Nanobody replacements against a Desulfobacteraceae plasmid stabilization protein

The target was a plasmid stabilization protein from unclassified Desulfobacteraceae.

Target sequence: MRIEITKSAKKDLSDLEQTDRERILRAIFNFREHPETADIRKLKGKPVRWRLRVGVFRIIFEMNQEENIIYILSVRHRKEAYR

Starting nanobody, numbered sequentially rather than by an antibody scheme: QVQLVETGGGLVQAGGSLRLSCAASGNTSNLFSMGWYRQAPGKQRELVAAIVKGGLTNYADSVQGRFTISRDNAKNAVYLQMNSLTPEDTAVYFCNAKVLPGEYSSRKIDYWGQGTQVTVSS

Predicted complex (target, then binder):
């Protein structure tokens, strides 16, 4: 499985404190290695999107199952992720 | 409850192929993932392959390129095509299903099959 981090998500990560950024990057790596155990849920609406939960953060992503690729779209705080 | 039935194990010569099947029955509406783990004598159970809701797949490094997991949604079944088998693939193979019990829970519940023996002779 491959992970592509979009420009927008890179910007979100760069705005975080170093410890939070490192925690989120480790969680993304673990998700790549063990998606069957990851704390992910499908979000309502279209296009179909998912979130990975990391503490107070939500990592918003899309899947391309045919190519087995995940596109990381944004990093949001819990209070903002429900929008 | 989810019940899992594995089939397809057996004895095969090195370089050979086997196809494992696992059918899930019971309350399958909340399946998160299905997959295969294996346990060789004296070793811990390890992931072989998994397919996650949404279609993502995961393979152990040792089987990448040789094994293929696939799903038949109509039958709630998963299959493991095992090619280019070596004696190191000898193990009991267990079907696994992970279920999310509720909308607000992040904890998954594991269900396991009884296991099927795969033996690869040199």
């Amino acid at each position: 499985m491959r992970i592509e981090i979009t420009k927008s998500a890179k910007k979100d990560l760069s705005d975080l404190e170093q410890t939070d950024r490192e925690r989120i990057l480790r969680a993304i790596f673990n998700f790549r290695e063990h998606p069957e155990t990851a704390d992910i849920r499908k979000l309502k609406g279209k296009p179909v999107r998912w979130r990975l939960r990391v503490g107070v953060f939500r990592i918003i992503f899309e899947m391309n199952q045919e190519e087995n690729i995940i596109y990381i779209l944004s990093v949001r705080h819990r209070k903002e992720a429900y929008r | 409850q989810v019940q899992l039935v594995e089939t397809g194990g057996g004895l095969v010569q090195a370089g050979g192929s086997l196809r494992l099947s696992c059918a899930a029955s019971g309350n399958t509406s909340n399946l998160f993932s299905m997959g295969w783990y294996r346990q060789a004598p004296g070793k811990q159970r390890e992931l072989v392959a998994a397919i996650v809701k949404g279609g993502l797949t995961n393979y152990a490094d040792s089987v990448q390129g040789r094994f293929t997991i696939s799903r038949d949604n109509a039958k709630n079944a998963v299959y493991l095509q095992m090619n280019s088998l070596t004696p190191e693939d000898t193990a009991v193979y267990f079907c696994n299903a992970k279920v999310l019990p509720g909308e607000y829970s992040s904890r998954k519940i594991d269900y396991w099959g009884q296991g099927t023996q795969v033996t690869v002779s040199s």

All structures and binding outcomes here were computed predictions, not measurements.

The first mutant carried K108→Y in CDR3, with the starting nanobody as the reference. The lysine had rested against target T37 and hydrogen-bonded to the backbone of A38. With this replacement, predicted engagement with the target was severely impaired. No reliable binding position emerged. Possibly a rigid ring could not reach that backbone as the flexible lysine had.

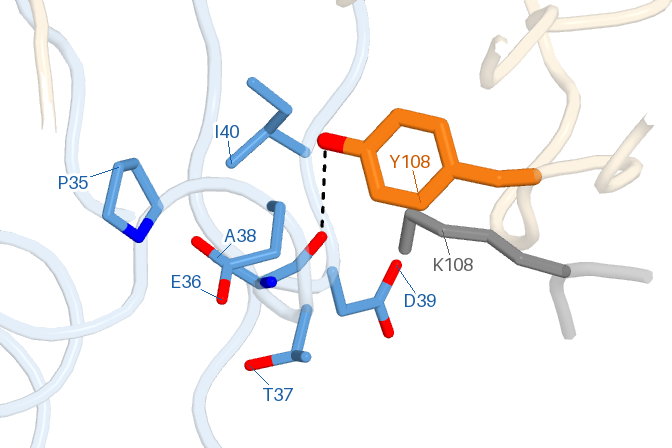
Binder K108→Y beside target P35 through I40, with the old side chain in gray, the new one in orange and target residues in blue. Throughout, dashed lines are the polar contacts of just the one model drawn; some don't hold up in repeat predictions, and the text doesn't count them.

Next came K53→E in CDR2, where the lysine had only grazed target W50 and M63. With glutamate swapped in, the nanobody ended up a much stronger predicted binder and became the reference. E53 formed a salt bridge with target K42 and lay against W50, so the charge reversal probably turned repulsion between two lysines into attraction. Nearby, binder F32 traded target E36 for W50, binder L56 reached target R32, and binder N58 exchanged its contact with target P35 for a hydrogen bond to H34.

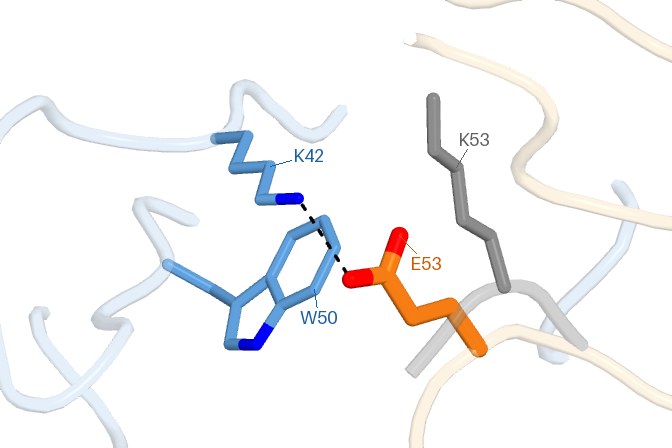
Binder K53→E with target K42 and W50.

L100→F changed a CDR3 leucine that had lightly brushed target I40, K42 and W50. Relative to the reference, computed affinity was about level, and leucine was retained. The phenylalanine settled against target I40, R41 and W50, but the added contact brought no clear benefit.

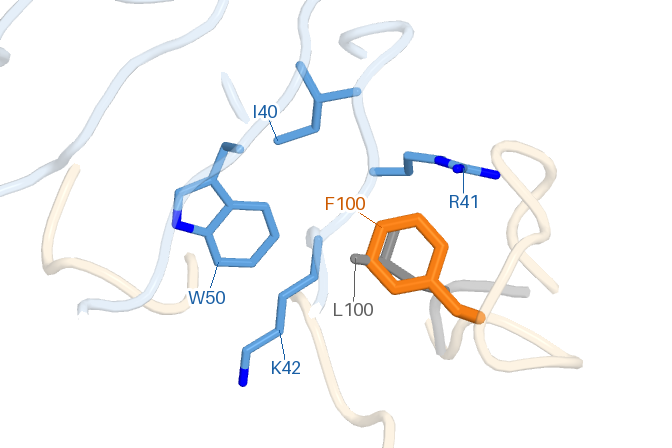
Binder L100→F with target I40, R41, K42 and W50.

E53→D/G54→S altered neighboring CDR2 residues. The glutamate had held target K42 and W50, while the glycine had skimmed M1, M63 and Q65. The prediction for this pair was greatly impaired binding, without a dependable model of the complex. The shorter aspartate might have struggled to reach target K42, or serine might have strained a turn suited to glycine; the two effects could not be separated.

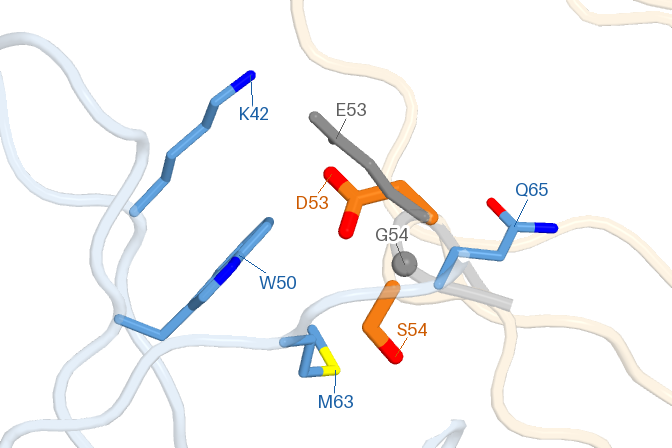
Binder E53→D/G54→S overlaid on the reference pose, with target K42, W50, M63 and Q65.

In CDR1, S33→A removed the hydroxyl from a serine lying against target E36. The replacement was expected to weaken binding sharply. Alanine kept only a faint contact with E36, although binder F32 now met that residue. A small polar group probably suited the carboxylate's surroundings better than a methyl did.

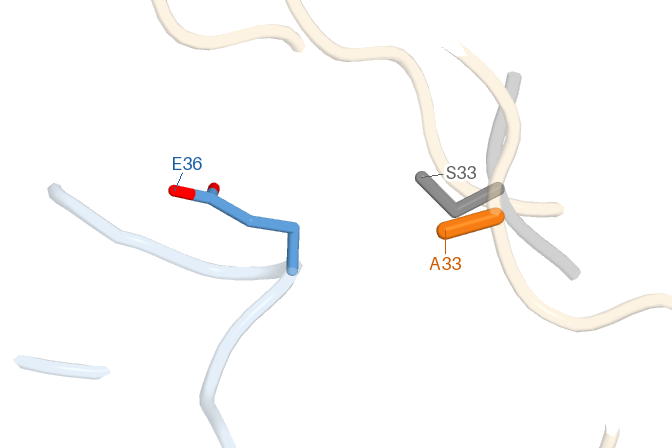
Binder S33→A with target E36.

V52→Y enlarged a CDR2 valine that had nestled against target P35 and E36. Once the binder took on tyrosine, its modelled engagement fell steeply. It could not be placed on the target with confidence, which suggested too little room there for a large ring.

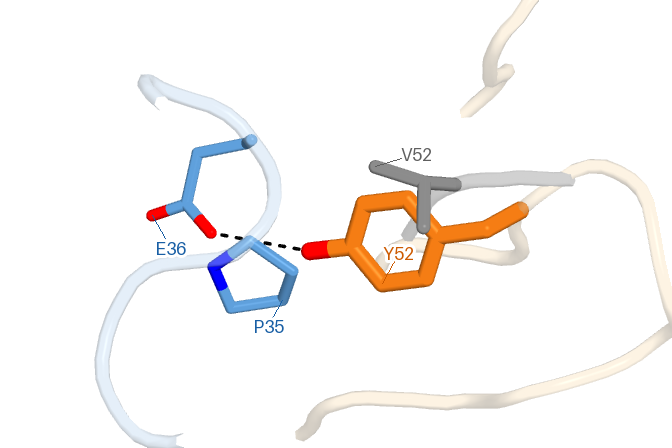
Binder V52→Y with target P35 and E36.

T57→F replaced a CDR2 threonine at the fringe of target R32, E33 and P35. The swap left a far weaker predicted binder. The ring hardly reached target P35, and neighboring binder L56 lost target R32 and I70, while binder F32 left W50. New contacts, including a hydrogen bond from the binder's G54 backbone to target Q65, did not compensate. The bulk may have nudged the loop out of its seat.

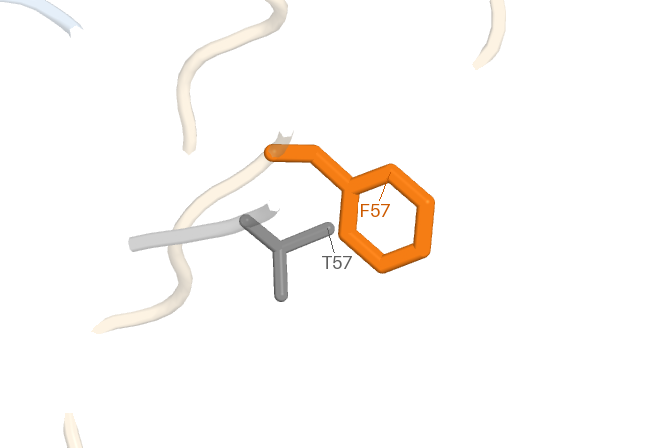
Binder T57→F, with no target residue near enough to be drawn.

V52→R/G54→Q changed both the valine against target P35 and E36 and the glycine near M1, M63 and Q65. Compared with the reference, predicted affinity was drastically lowered, and no trustworthy arrangement was found. Arginine might have seemed a natural partner for target E36, but crowding at position 52 would fit both this result and the tyrosine one. Losing the glycine could also have contributed.

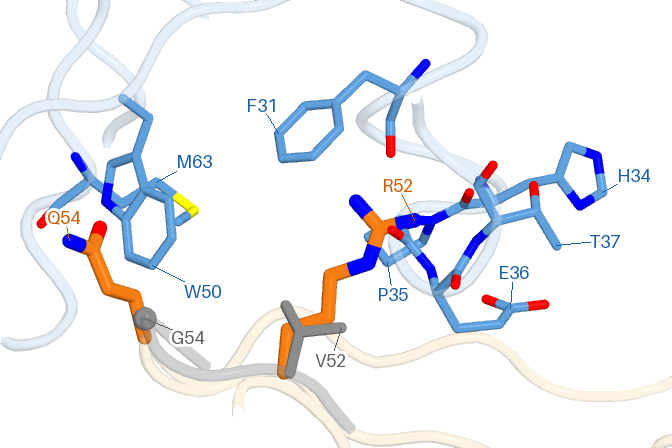
Binder V52→R/G54→Q overlaid on the reference pose, with target residues including P35, E36, W50 and M63.

G55→R/E103→D spanned two loops. The CDR2 glycine had sat loosely by target M1 and Q65, and the CDR3 glutamate had made a backbone hydrogen bond to target R41 and a salt bridge with K44. The calculation returned much poorer binding. Arginine leaned on target Q65, but aspartate held no lasting contact, and the bridge from binder E53 to target K42 also disappeared. Losing those charge pairs was a plausible cause, though neither replacement could be singled out.

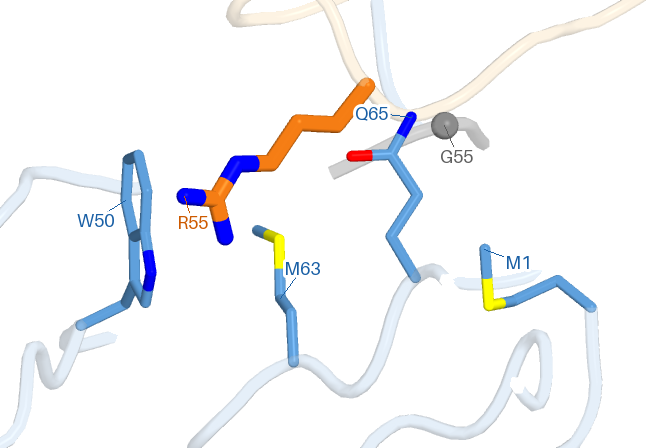
Binder G55→R with target M1, W50, M63 and Q65.

G55→D/E103→T revisited that glycine by target M1 and Q65 and that glutamate on R41 and K44. This combination was predicted to weaken binding greatly. Its placement was too uncertain to read contacts from. Threonine could not have kept a salt bridge with target K44, and any side chain at binder position 55 may have disturbed the CDR2 turn.

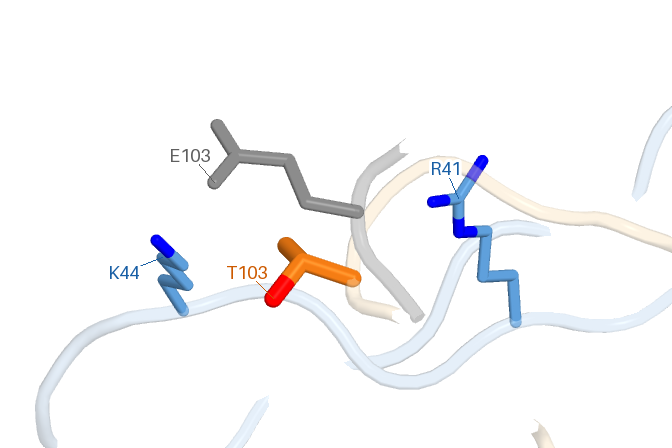
Binder E103→T with target R41 and K44.

F32→Y/L56→N made two hydrophobic residues more polar. The CDR1 phenylalanine had touched target I40 and W50, and the CDR2 leucine had sat among target M1, F31, R32, P35, M63 and I70. With both replacements, expected engagement was badly impaired, and no convincing complex appeared. An amide seemed a poor match for the leucine's largely nonpolar pocket, but this mutant alone could not assign the blame.

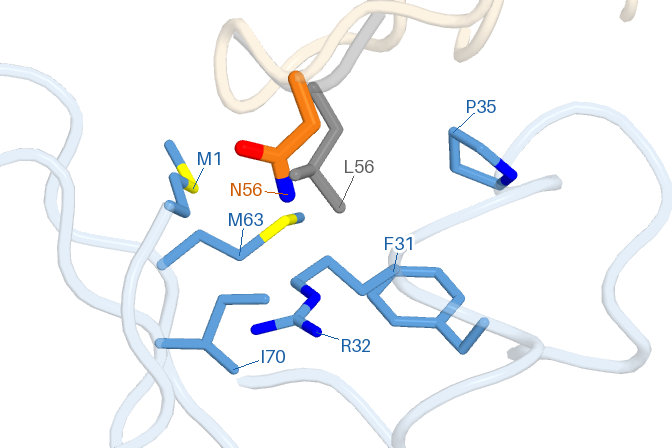
Binder L56→N overlaid on the reference pose, with target M1, F31, R32, P35, M63 and I70.

L100→I moved the branch point of the leucine that hovered near target I40, K42 and W50. The nanobody came out a weaker predicted binder. Isoleucine met target R41, while binder V52 lost target E36 and binder L56 lost M63. Branching next to the backbone may have shifted CDR3 at the expense of the CDR2 fit.

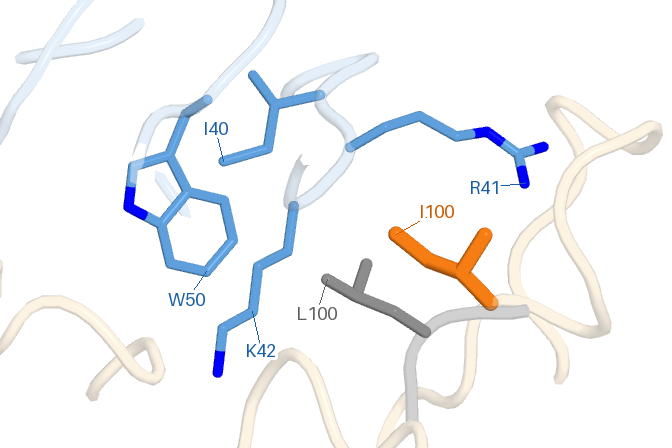
Binder L100→I with target I40, R41, K42 and W50.

G102→D put an acid in place of a CDR3 glycine that had scarcely met target R41. Against the reference, modelled affinity was lowered. The aspartate's backbone hydrogen-bonded to target R41 and binder S106 bonded to target R53, while binder F32 moved from target W50 to E36. These contacts did not readily explain the decline; lost glycine flexibility was one possibility.

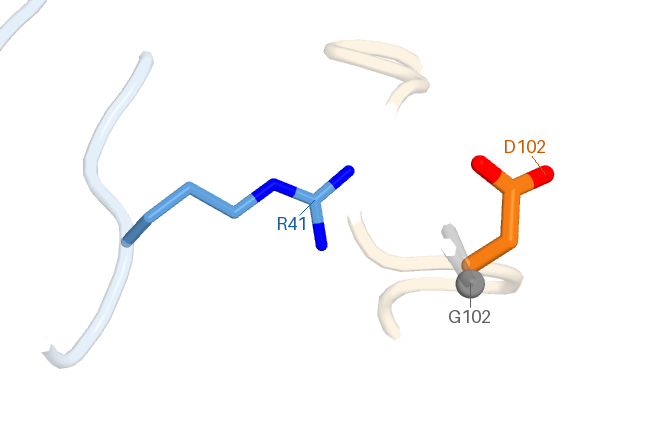
Binder G102→D with target R41, the earlier binder overlaid on the new pose.

F32→Y was then tried alone, adding a hydroxyl to the ring that lay on target I40 and W50. The computed result was improved binding, and this mutant, carrying E53 and Y32, became the reference. Tyrosine kept both contacts, added target P35 and E36, and hydrogen-bonded to the P35 backbone. The backbone of binder Y104 also bonded to target R41. The hydroxyl probably anchored the ring without sacrificing its packing, which pointed to L56→N as the trouble in the earlier pair.

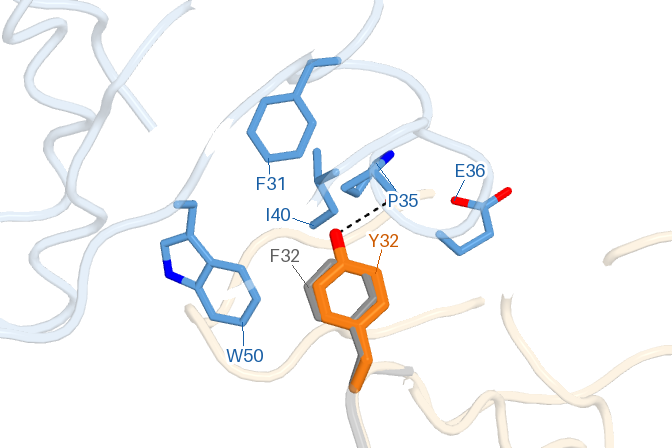
Binder F32→Y with target F31, P35, E36, I40 and W50.

L100→F/P101→V changed the leucine loosely facing target I40, K42 and W50, along with a proline that had no persistent target contact. The pair was predicted to strengthen binding and was carried forward as the reference. F100 rested on target W50, V101 still had no stable partner, and binder Y104 gained target L43 and K44. Removing proline may have let CDR3 settle better. However, the earlier neutral L100→F mutant had lacked Y32, so valine could not be given sole credit.

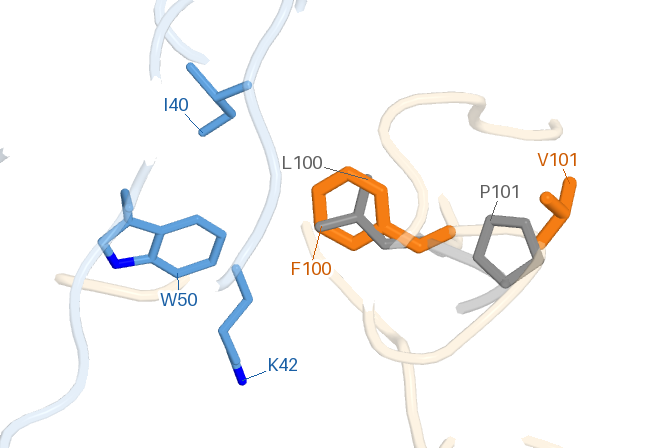
Binder L100→F/P101→V with target I40, K42 and W50.

Y32→I removed the tyrosine that had bonded to the target's P35 backbone and touched P35, E36, I40 and W50. When the binder took on isoleucine, predicted engagement suffered heavily. The new residue retained only target I40 and W50, and the nanobody shifted, with binder V52 and K98 both losing target E36. A short branched side chain apparently could not span the site.

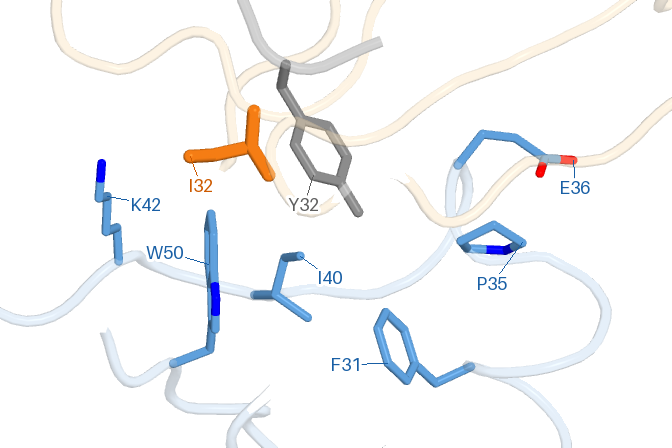
Binder Y32→I with target F31, P35, E36, I40, K42 and W50.

Y32→L replaced the same tyrosine, stretched between target P35, E36, I40 and W50. Swapping in leucine gave a much weaker binder in the prediction. Leucine touched only target W50, and binder L56 lost target R32. Hydrophobicity alone seemed insufficient without the ring's reach and the hydroxyl's hydrogen bond.

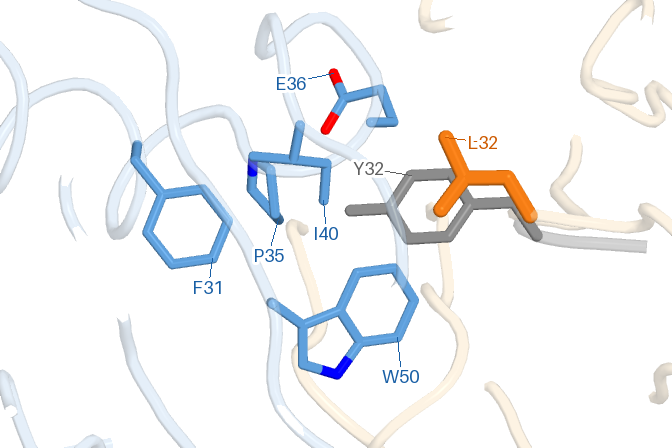
Binder Y32→L with target F31, P35, E36, I40 and W50.

A50→K/S106→Y enlarged a CDR2 alanine that had abutted target E36 and a CDR3 serine that had brushed target D39, I40 and R41. Relative to the reference, expected affinity was far lower. Tyrosine spread over target D39, I40, R41 and R53 and hydrogen-bonded to R51. Lysine touched target E36 without forming a salt bridge, while binder V52 lost E36 and binder N58 lost its hydrogen bonds to H34 and E36. Crowding around that glutamate may have outweighed the added contacts, although neither replacement was tested alone.

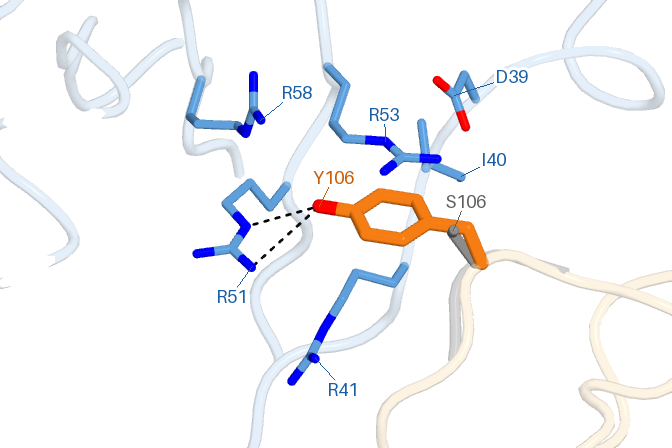
Binder S106→Y with target D39, I40, R41, R51, R53 and R58.

L56→G/S106→Y changed the leucine in the pocket around target F31, M63 and I70, together with the serine near D39 through R41. The modelled outcome was severely impaired binding, with no credible docked position. Emptying the pocket was a likely cause, consistent with the asparagine mutant, but S106→Y had now appeared in two poor mutants and could not be cleared.

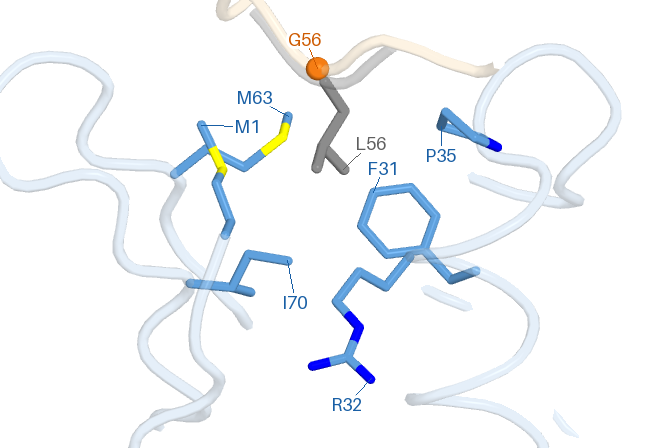
Binder L56→G overlaid on the reference pose, with target M1, F31, R32, P35, M63 and I70.

The best design overall was F32→Y/K53→E/L100→F/P101→V. It was predicted to bind far better than the starting nanobody, and its interface was modelled with confidence.

Final sequence: QVQLVETGGGLVQAGGSLRLSCAASGNTSNLYSMGWYRQAPGKQRELVAAIVEGGLTNYADSVQGRFTISRDNAKNAVYLQMNSLTPEDTAVYFCNAKVFVGEYSSRKIDYWGQGTQVTVSS

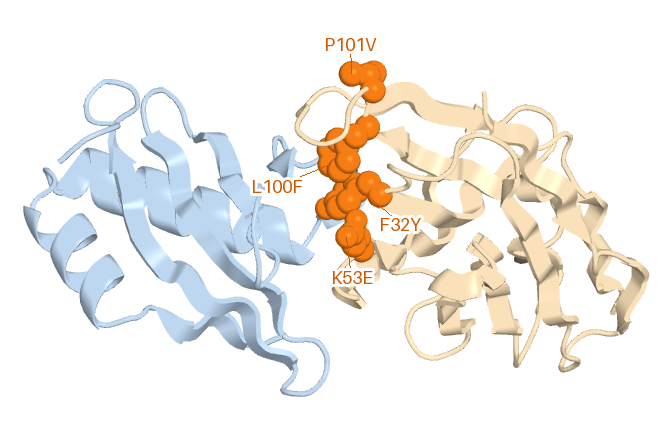
The final complex, with the target in pale blue, the binder in pale orange and the side chains changed by F32→Y/K53→E/L100→F/P101→V as orange spheres.

Taken together, the predictions favored a binder that closely surrounded target P35 and E36. That meant tyrosine at binder position 32, bonding to the P35 backbone while reaching I40 and W50, with compact residues at S33, A50 and V52, hydrogen bonds from N58 and packing from K98. They also favored glutamate at binder position 53 opposite target K42, and leucine at 56 in the nonpolar pocket. In CDR3, the preferred design had F100 on target W50, accompanied by V101, with Y104 along target R41 through K44 and K108 bonding to the A38 backbone.

The predictions disfavored aliphatic residues at binder position 32, alanine at 33, large rings at 52, 57 and 108, isoleucine at 100 and aspartate at 102. Mutants that altered binder A50, G54, G55, L56, E103 or S106 also fared poorly, though that evidence came only from paired replacements. Extra contacts at the edge did not appear to pay when the central fit loosened.